The target is a START-like domain-containing protein from the Bacteroidota/Chlorobiota group.

Target sequence: MKTKFDIEYSITASPQLLYQYISTPSGLTEWFADDVNSRGEFFTFIWGDSEEKAKLVTKKSDEKVKFRWLDEDDAETEYFFELRIVLDELTKDVILLVTDFAEDDEIKDQTQLWDNQISDLKKILGSA

Starting nanobody, numbered sequentially along the chain: QVQLQESGGGLVQAGGSLRLSCAASGTISKKEALGWYRQAPGKQREWVAGIFSSGSAYYADFVKGRFTISRDNAKNTVFLQMNSLKPEDTAVYYCNRIGPGGGSLSNPWGKGTQVTVSS

The predicted pose of the binder on its target:
């Protein structure tokens, strides 16, 4: 049974630009997966020889996206990941909140993976 | 799907060394890591180390510099050099992919390779 966990990242970018990179196939292909295809709300994420299907179940412009993983029969599972943009009211800093699920023995390595991917995203946003 | 096969385990005296290998067939994404895990009898599996295609390596706290993970991208192989082995390192060691979307993505666990450290 997988455990839900959250990670926060400070991002130097407008919410609108960040949203484009977390909500679109072309944006996600830049930092998250090797390739991303969609048809309607159904997304296919490709890493090497692996293909993972998800349904975009929540989409709020400039705020958040939530992707629910599908099983091999294309049925929705209880597991998802969520990317949420929060503007800090005091500092005007942009925060990216990541919600994901992993086995207890995999949360630390999943966190390292997110750290690496978000580092790539930050580099892309810094050059835009 | 990526096939992963562990090897290199064995019986060794405390203070000794072993080098584990994880040979991968198929394509591993540059946006993923490969990792080592271990499971002692009656205990929960625990993460040991991970490595990205860039060569950036990450370790569990209990490793304390005794283990080194490395990879040969041309051979699609990841290694775990284990030095200063202790009886508490006795476990079956597994390798697997570390990818986004929760844990070991679609890859099942292999049989692993047994490491036994005698005092």
């Amino acid at each position: 049974m997988k455990t839900k966990f959250d990670i926060e990242y400070s991002i130097t970018a407008s919410p609108q630009l960040l949203y484009q990179y977390i909500s679109t196939p072309s944006g996600l292909t830049e930092w998250f997966a090797d390739d991303v295809n969609s048809r309607g709300e159904f997304f296919t994420f490709i890493w090497g020889d692996s293909e993972e299907k998800a349904k975009l179940v929540t989409k709020k412009s400039d705020e958040k996206v939530k992707f629910r993983w599908l099983d091999e029969d294309d049925a929705e599972t209880e597991y998802f990941f969520e990317l949420r943009i929060v503007l800090d009211e005091l500092t005007k800093d942009v925060i990216l909140l990541v919600t994901d699920f992993a086995e207890d023995d995999e949360i630390k390595d999943q966190t390292q993976l997110w750290d690496n991917q978000i580092s790539d995203l930050k580099k892309i946003l810094g050059s835009a | 799907q990526v096939q992963l096969q562990e090897s290199g385990g064995g019986l060794v005296q405390a203070g000794g060394s072993l080098r584990l290998s994880c040979a991968a067939s198929g394509t591993i994404s540059k946006k993923e890591a490969l990792g080592w895990y271990r499971q002692a009898p009656g205990k929960q599996r625990e993460w040991v180390a991970g490595i990205f295609s860039s060569g950036s390596a990450y370790y569990a706290d209990f490793v304390k510099g005794r283990f080194t993970i490395s990879r040969d991208n041309a051979k699609n192989t990841v290694f775990l050099q284990m030095n200063s082995l202790k009886p508490e390192d006795t476990a079956v060691y597994y390798c697997n992919r570390i990818g986004p979307g929760g844990g070991s993505l679609s890859n099942p666990w292999g049989k692993g390779t047994q490491v036994t450290v005698s005092s």

All structures and outcomes here come from computed predictions, and no affinity has been measured.

## Variant 1: position 29

Substituting S to F at position 29, in the nanobody's CDR1, is predicted to diminish binding sharply. In the starting design, our first baseline, S29 hydrogen bonds to target D34 and rests against target W47. With phenylalanine, the complex cannot be modelled reliably. The ring cannot make that hydrogen bond and may be too large for the site, so S29 stays.

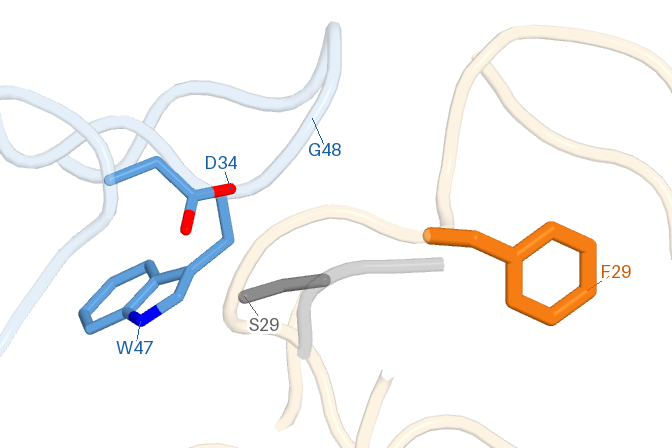
S to F at position 29 near target D34, W47 and G48, with the old side chain gray, the new one orange and target residues blue. Here and below, any dashes link polar atoms that lie close in one sampled model; the discussion ignores those that don't recur across predictions.

## Variant 2: position 103

G to S at position 103, in CDR3, leaves predicted binding essentially unchanged. The glycine backbone hydrogen bonds to target Q110, whereas serine lies against target E52 and W69. Binder P100 also loses contact with target Q117. The gains and losses seem to cancel, and the baseline is kept.

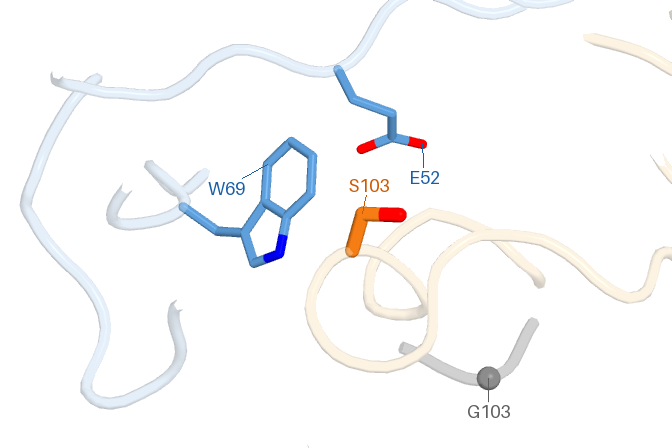
G to S at position 103 beside target E52 and W69, with the old binder overlaid on the new pose.

## Variant 3: position 98

Binding is predicted to diminish with I to Y at position 98, in CDR3. Both side chains pack against target D109, so the larger ring finds no new partner. An uncharged aromatic may be a poor match for this acidic stretch of helix. Isoleucine remains in the baseline.

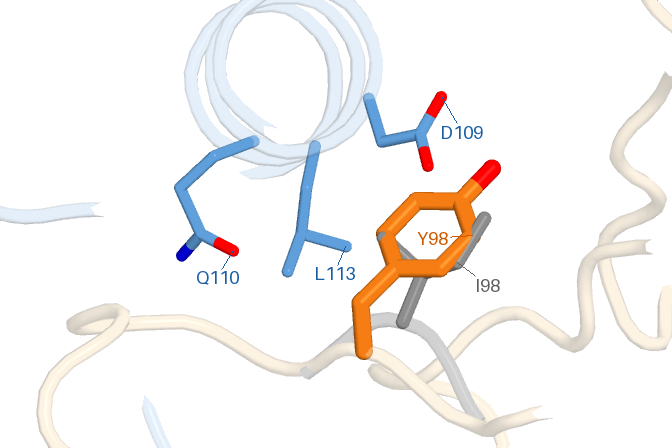
I to Y at position 98 beside target D109, Q110 and L113.

## Variant 4: position 106

S to N at position 106, in CDR3, makes no real difference to predicted binding. Serine hydrogen bonds to target E52, while asparagine only grazes target K2. That hydrogen bond therefore appears dispensable. The substitution is not carried forward.

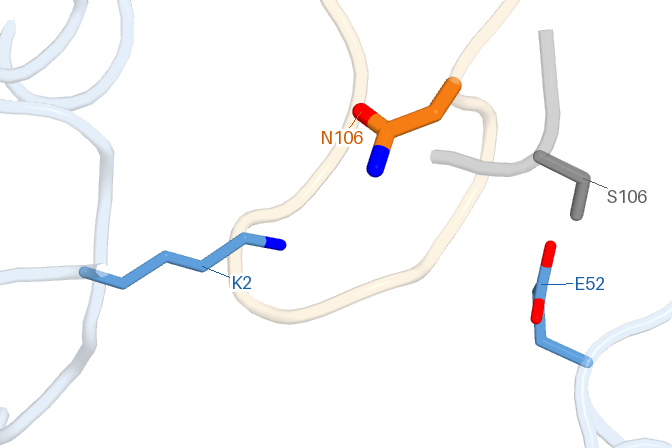
S to N at position 106 near target K2 and E52.

## Variant 5: position 58

With Y to Q at position 58, in CDR2, predicted binding holds steady. Tyrosine packs against target Q112, and glutamine keeps that contact while adding a hydrogen bond to it. The new bond may simply make up for the smaller packing surface. The baseline retains Y58.

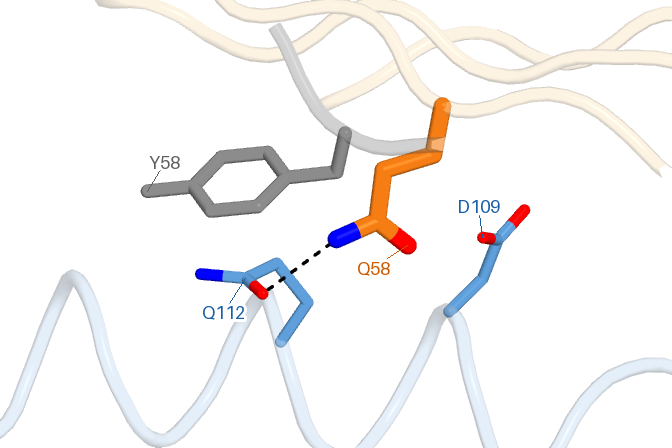
Y to Q at position 58 beside target D109 and Q112.

## Variant 6: position 103

G to A at position 103 is predicted to be neutral for binding. The backbone hydrogen bond to target Q110 disappears, and alanine only brushes target K2 and W69. Together with the serine variant, this suggests that the position tolerates small residues and depends little on that bond. Glycine stays.

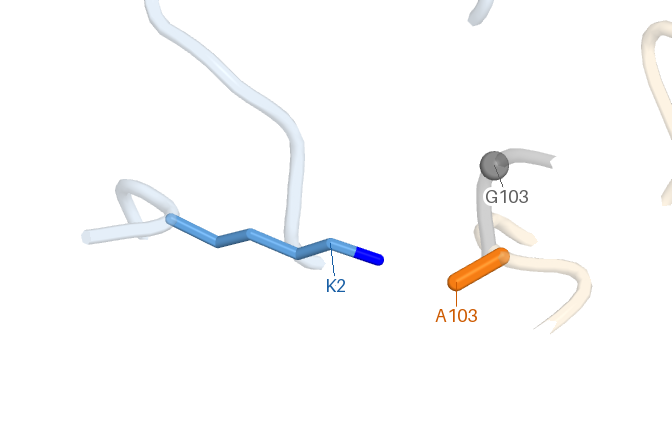
G to A at position 103 near target K2, with the old binder overlaid on the new pose.

## Variant 7: position 98

I to R at position 98 is predicted to boost binding. Where isoleucine merely packs against target D109, arginine forms salt bridges with target E106 and D109 and hydrogen bonds to Q110. Binder Y58 also gains a hydrogen bond to D109. A long, positive side chain can reach neighboring carboxylates along a helix, which probably explains why arginine suits this site better than isoleucine or tyrosine. This variant becomes the baseline.

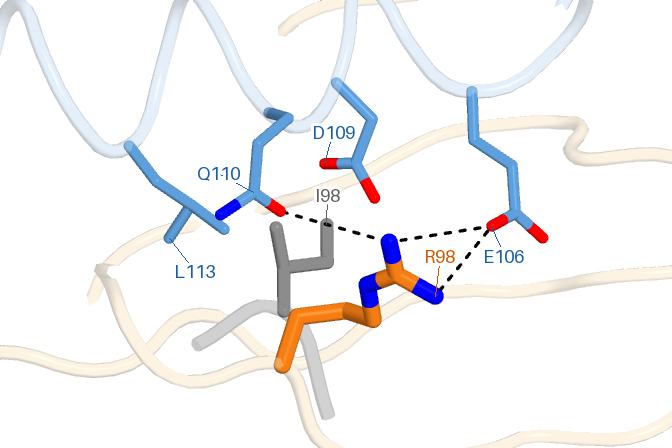
I to R at position 98 among target E106, D109, Q110 and L113.

## Variant 8: position 29

A steep drop in binding is predicted for S to R at position 29. In place of serine's contacts with target D34 and W47, there is no dependable model of the complex. Arginine could in principle pair with D34, but like phenylalanine it probably needs more room than the site offers. The baseline stands.

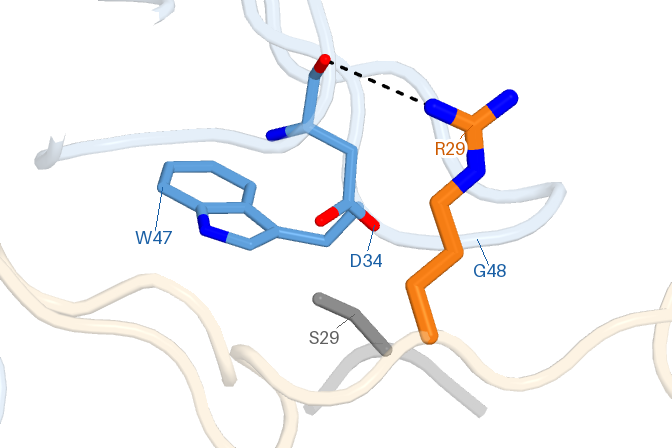
S to R at position 29 near target D34, W47 and G48.

## Variant 9: position 31

Substituting K to R at position 31, in CDR1, is predicted to boost binding. In the baseline, lysine packs against target W31, A33 and Q117 and hydrogen bonds to the A33 backbone. Arginine keeps the packing, bonds instead to the backbone of target E30 and W31, and forms a salt bridge with D34, as lysine does in the starting design. Its broad guanidinium group seems better able to engage backbone and carboxylate at once. R31 joins the baseline.

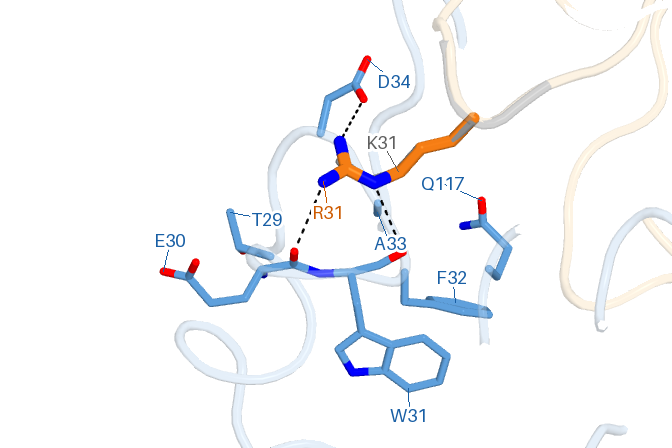
K to R at position 31 beside target E30, W31, A33, D34 and Q117.

## Variant 10: positions 29 and 98

Together, S to N at position 29 and R to F at position 98 are predicted to diminish binding. Asparagine preserves the hydrogen bond to target D34, although binder T27 loses its hold on target G48 and D49. Phenylalanine packs along target E106, D109, Q110 and L113 but gives up arginine's salt bridges and hydrogen bond. Either substitution could be responsible, and neither is kept.

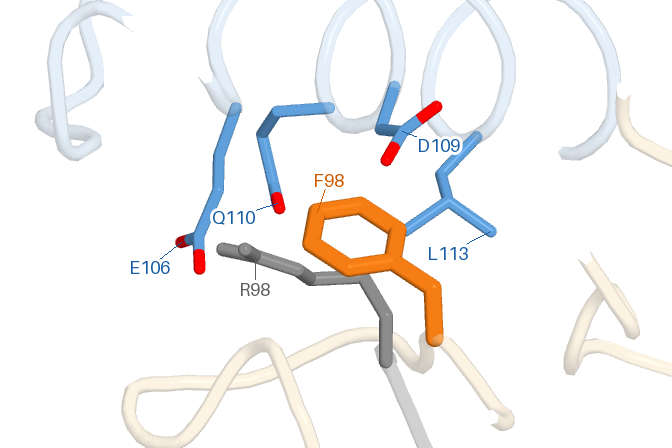
R to F at position 98 among target E106, D109, Q110 and L113.

## Variant 11: positions 30 and 106

Predicted binding stays level when K to S at position 30, in CDR1, accompanies S to H at position 106. Both lysine and serine at 30 scarcely reach target N116. Histidine keeps the hydrogen bond to target E52, adds one to the L70 backbone and packs against D71. Extra contacts evidently need not bring a predicted gain, and the baseline is unchanged.

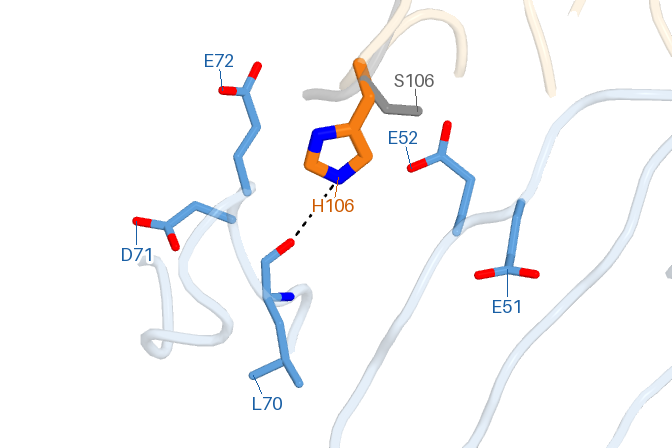
S to H at position 106 beside target E52, L70 and D71.

## Variant 12: positions 29 and 32

S to N at position 29 with E to S at position 32, both in CDR1, is predicted to diminish binding greatly. Asparagine again bonds to target D34, while the backbone pairing between binder T27 and target D49 is again lost. Serine at 32 gives up glutamate's packing against target W47. The loop may be seated less well, but the effects cannot be separated. Both substitutions are dropped.

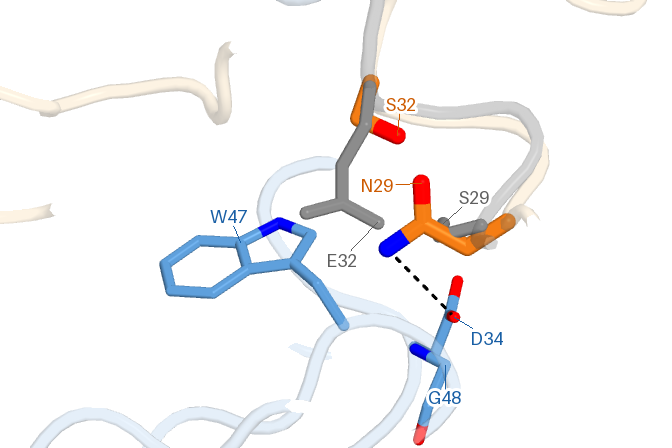
S to N at position 29 and E to S at position 32 near target D34, W47 and G48.

## Variant 13: positions 99 and 102

A boost in binding is predicted for G to A at position 99 combined with G to S at position 102, both in CDR3. The glycines make only glancing contact with the target, whereas A99 packs against target W47 and S102 against target W69. Small side chains may fill gaps beside these rings and make the loop less flexible. The pair enters the baseline, with neither credited alone.

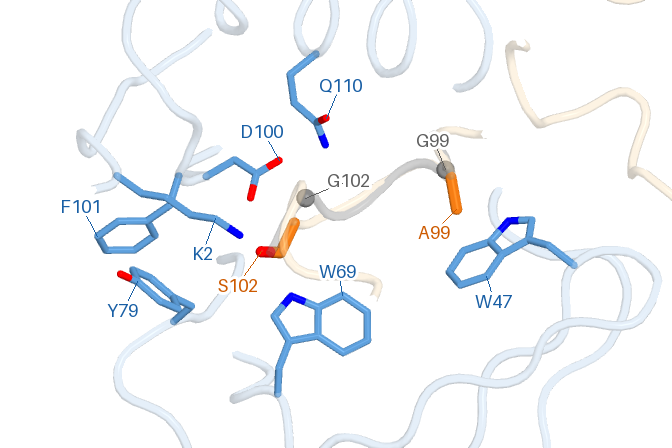
G to A at position 99 and G to S at position 102 near target W47, W69 and Q110.

## Variant 14: position 32

E to D at position 32 is predicted to boost binding. Glutamate packs against target W47, but the shorter aspartate hardly reaches it, so the local contacts do not explain the gain. Elsewhere, binder framework residue R45 gains salt bridges with target D105 and E106, and binder Y37 packs against target D109, perhaps reflecting a shift in how the nanobody sits. This variant is the new baseline.

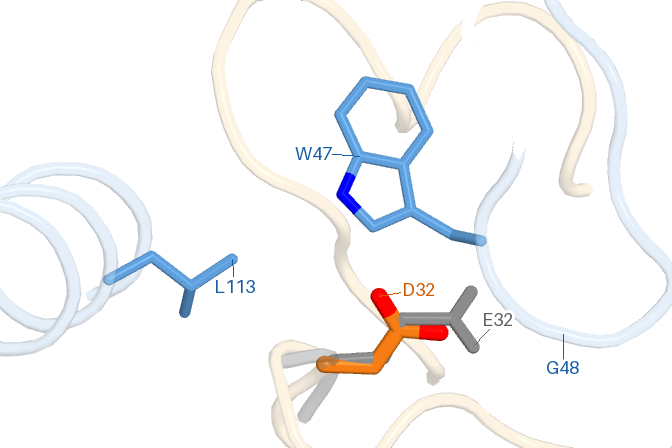
E to D at position 32 near target W47, G48 and L113.

## Variant 15: position 29

S to A at position 29 is predicted to diminish binding. Alanine still touches target W47 but lacks the hydroxyl that bonds to target D34. The backbone of binder K30 and R31 now bonds to D34, while binder T27 loses its backbone pairing with target D49. Small size alone seems insufficient here, so serine is retained.

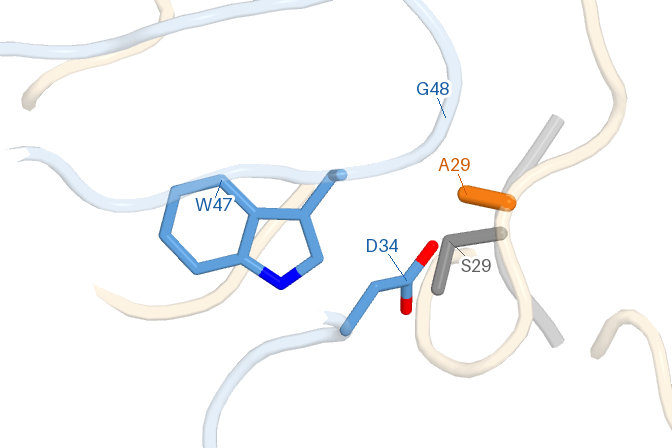
S to A at position 29 beside target D34, W47 and G48.

## Variant 16: position 32

With D to V at position 32, binding is predicted to diminish markedly. Valine packs against target W47 more than aspartate does, yet binder T27, A33 and Y37 lose packing against target D49, L113 and D109, respectively. The results at this position suggest a preference for a short acidic side chain, though no direct contact shows why. D32 stays.

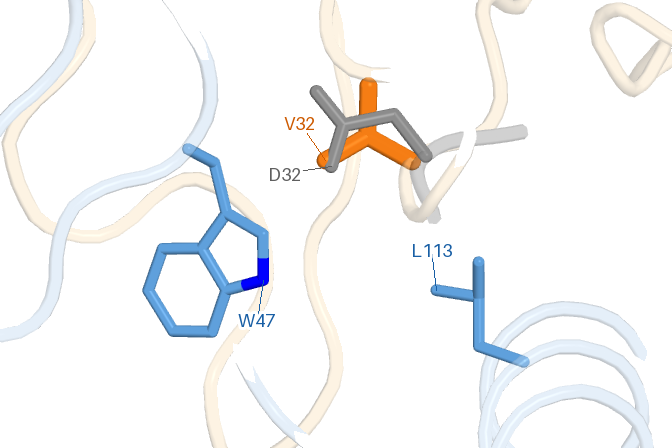
D to V at position 32 near target W47 and L113.

## Variant 17: positions 98 and 99

Reverting R to I at position 98 and A to G at position 99 is predicted to diminish binding substantially. Isoleucine touches target D109 but cannot form arginine's salt bridges with E106 and D109. Glycine loses alanine's packing against target W47 and its backbone hydrogen bond to Q110. Variant 7 suggests that losing arginine contributes, while the share of position 99 is unresolved. The baseline is kept.

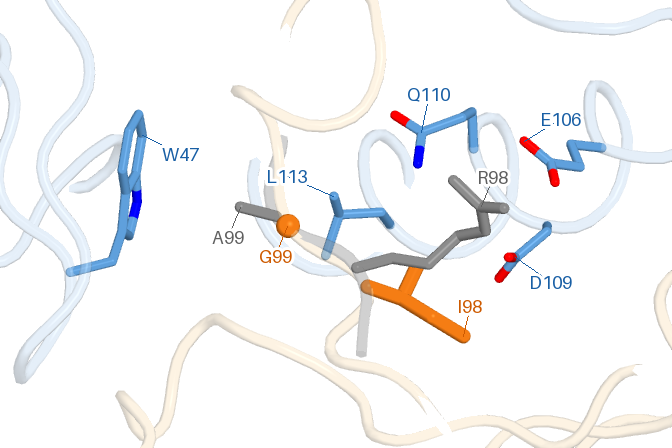
R to I at position 98 and A to G at position 99 near target W47, E106, D109 and Q110.

## The resulting design

Variant 14 is the best overall, carrying R31, D32, R98, A99 and S102. Its interface is modelled with confidence, and it is predicted to bind far better than the starting nanobody.

Final sequence: QVQLQESGGGLVQAGGSLRLSCAASGTISKRDALGWYRQAPGKQREWVAGIFSSGSAYYADFVKGRFTISRDNAKNTVFLQMNSLKPEDTAVYYCNRRAPGSGSLSNPWGKGTQVTVSS

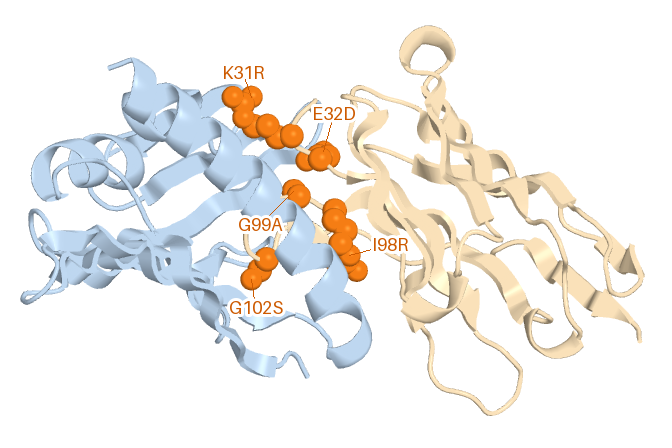
The final complex, with the target pale blue, the binder pale orange and side chains that differ from the start as orange spheres.

The predictions favor arginine where the binder meets the target's acidic residues: R98 against E106 and D109, and R31 against D34 and the adjacent backbone. Binder Y37, R45 and Y58 engage the same helix as R98, and binder T27 pairs with the backbone of target D49.

Near the target's tryptophans, the predictions favor compact side chains. Binder position 29 does best with serine, which fits beside target W47 and bonds to D34, and position 32 does best with aspartate. Binder A99 and S102, favored as a pair, rest against target W47 and W69, while binder P100 packs against target F32, W47, L113 and Q117.

Binder positions 30, 58, 103 and 106 appear tolerant of the substitutions tried. The predictions argue against bulk or loss of the hydroxyl at 29, valine at 32, and uncharged hydrophobic or aromatic side chains at 98.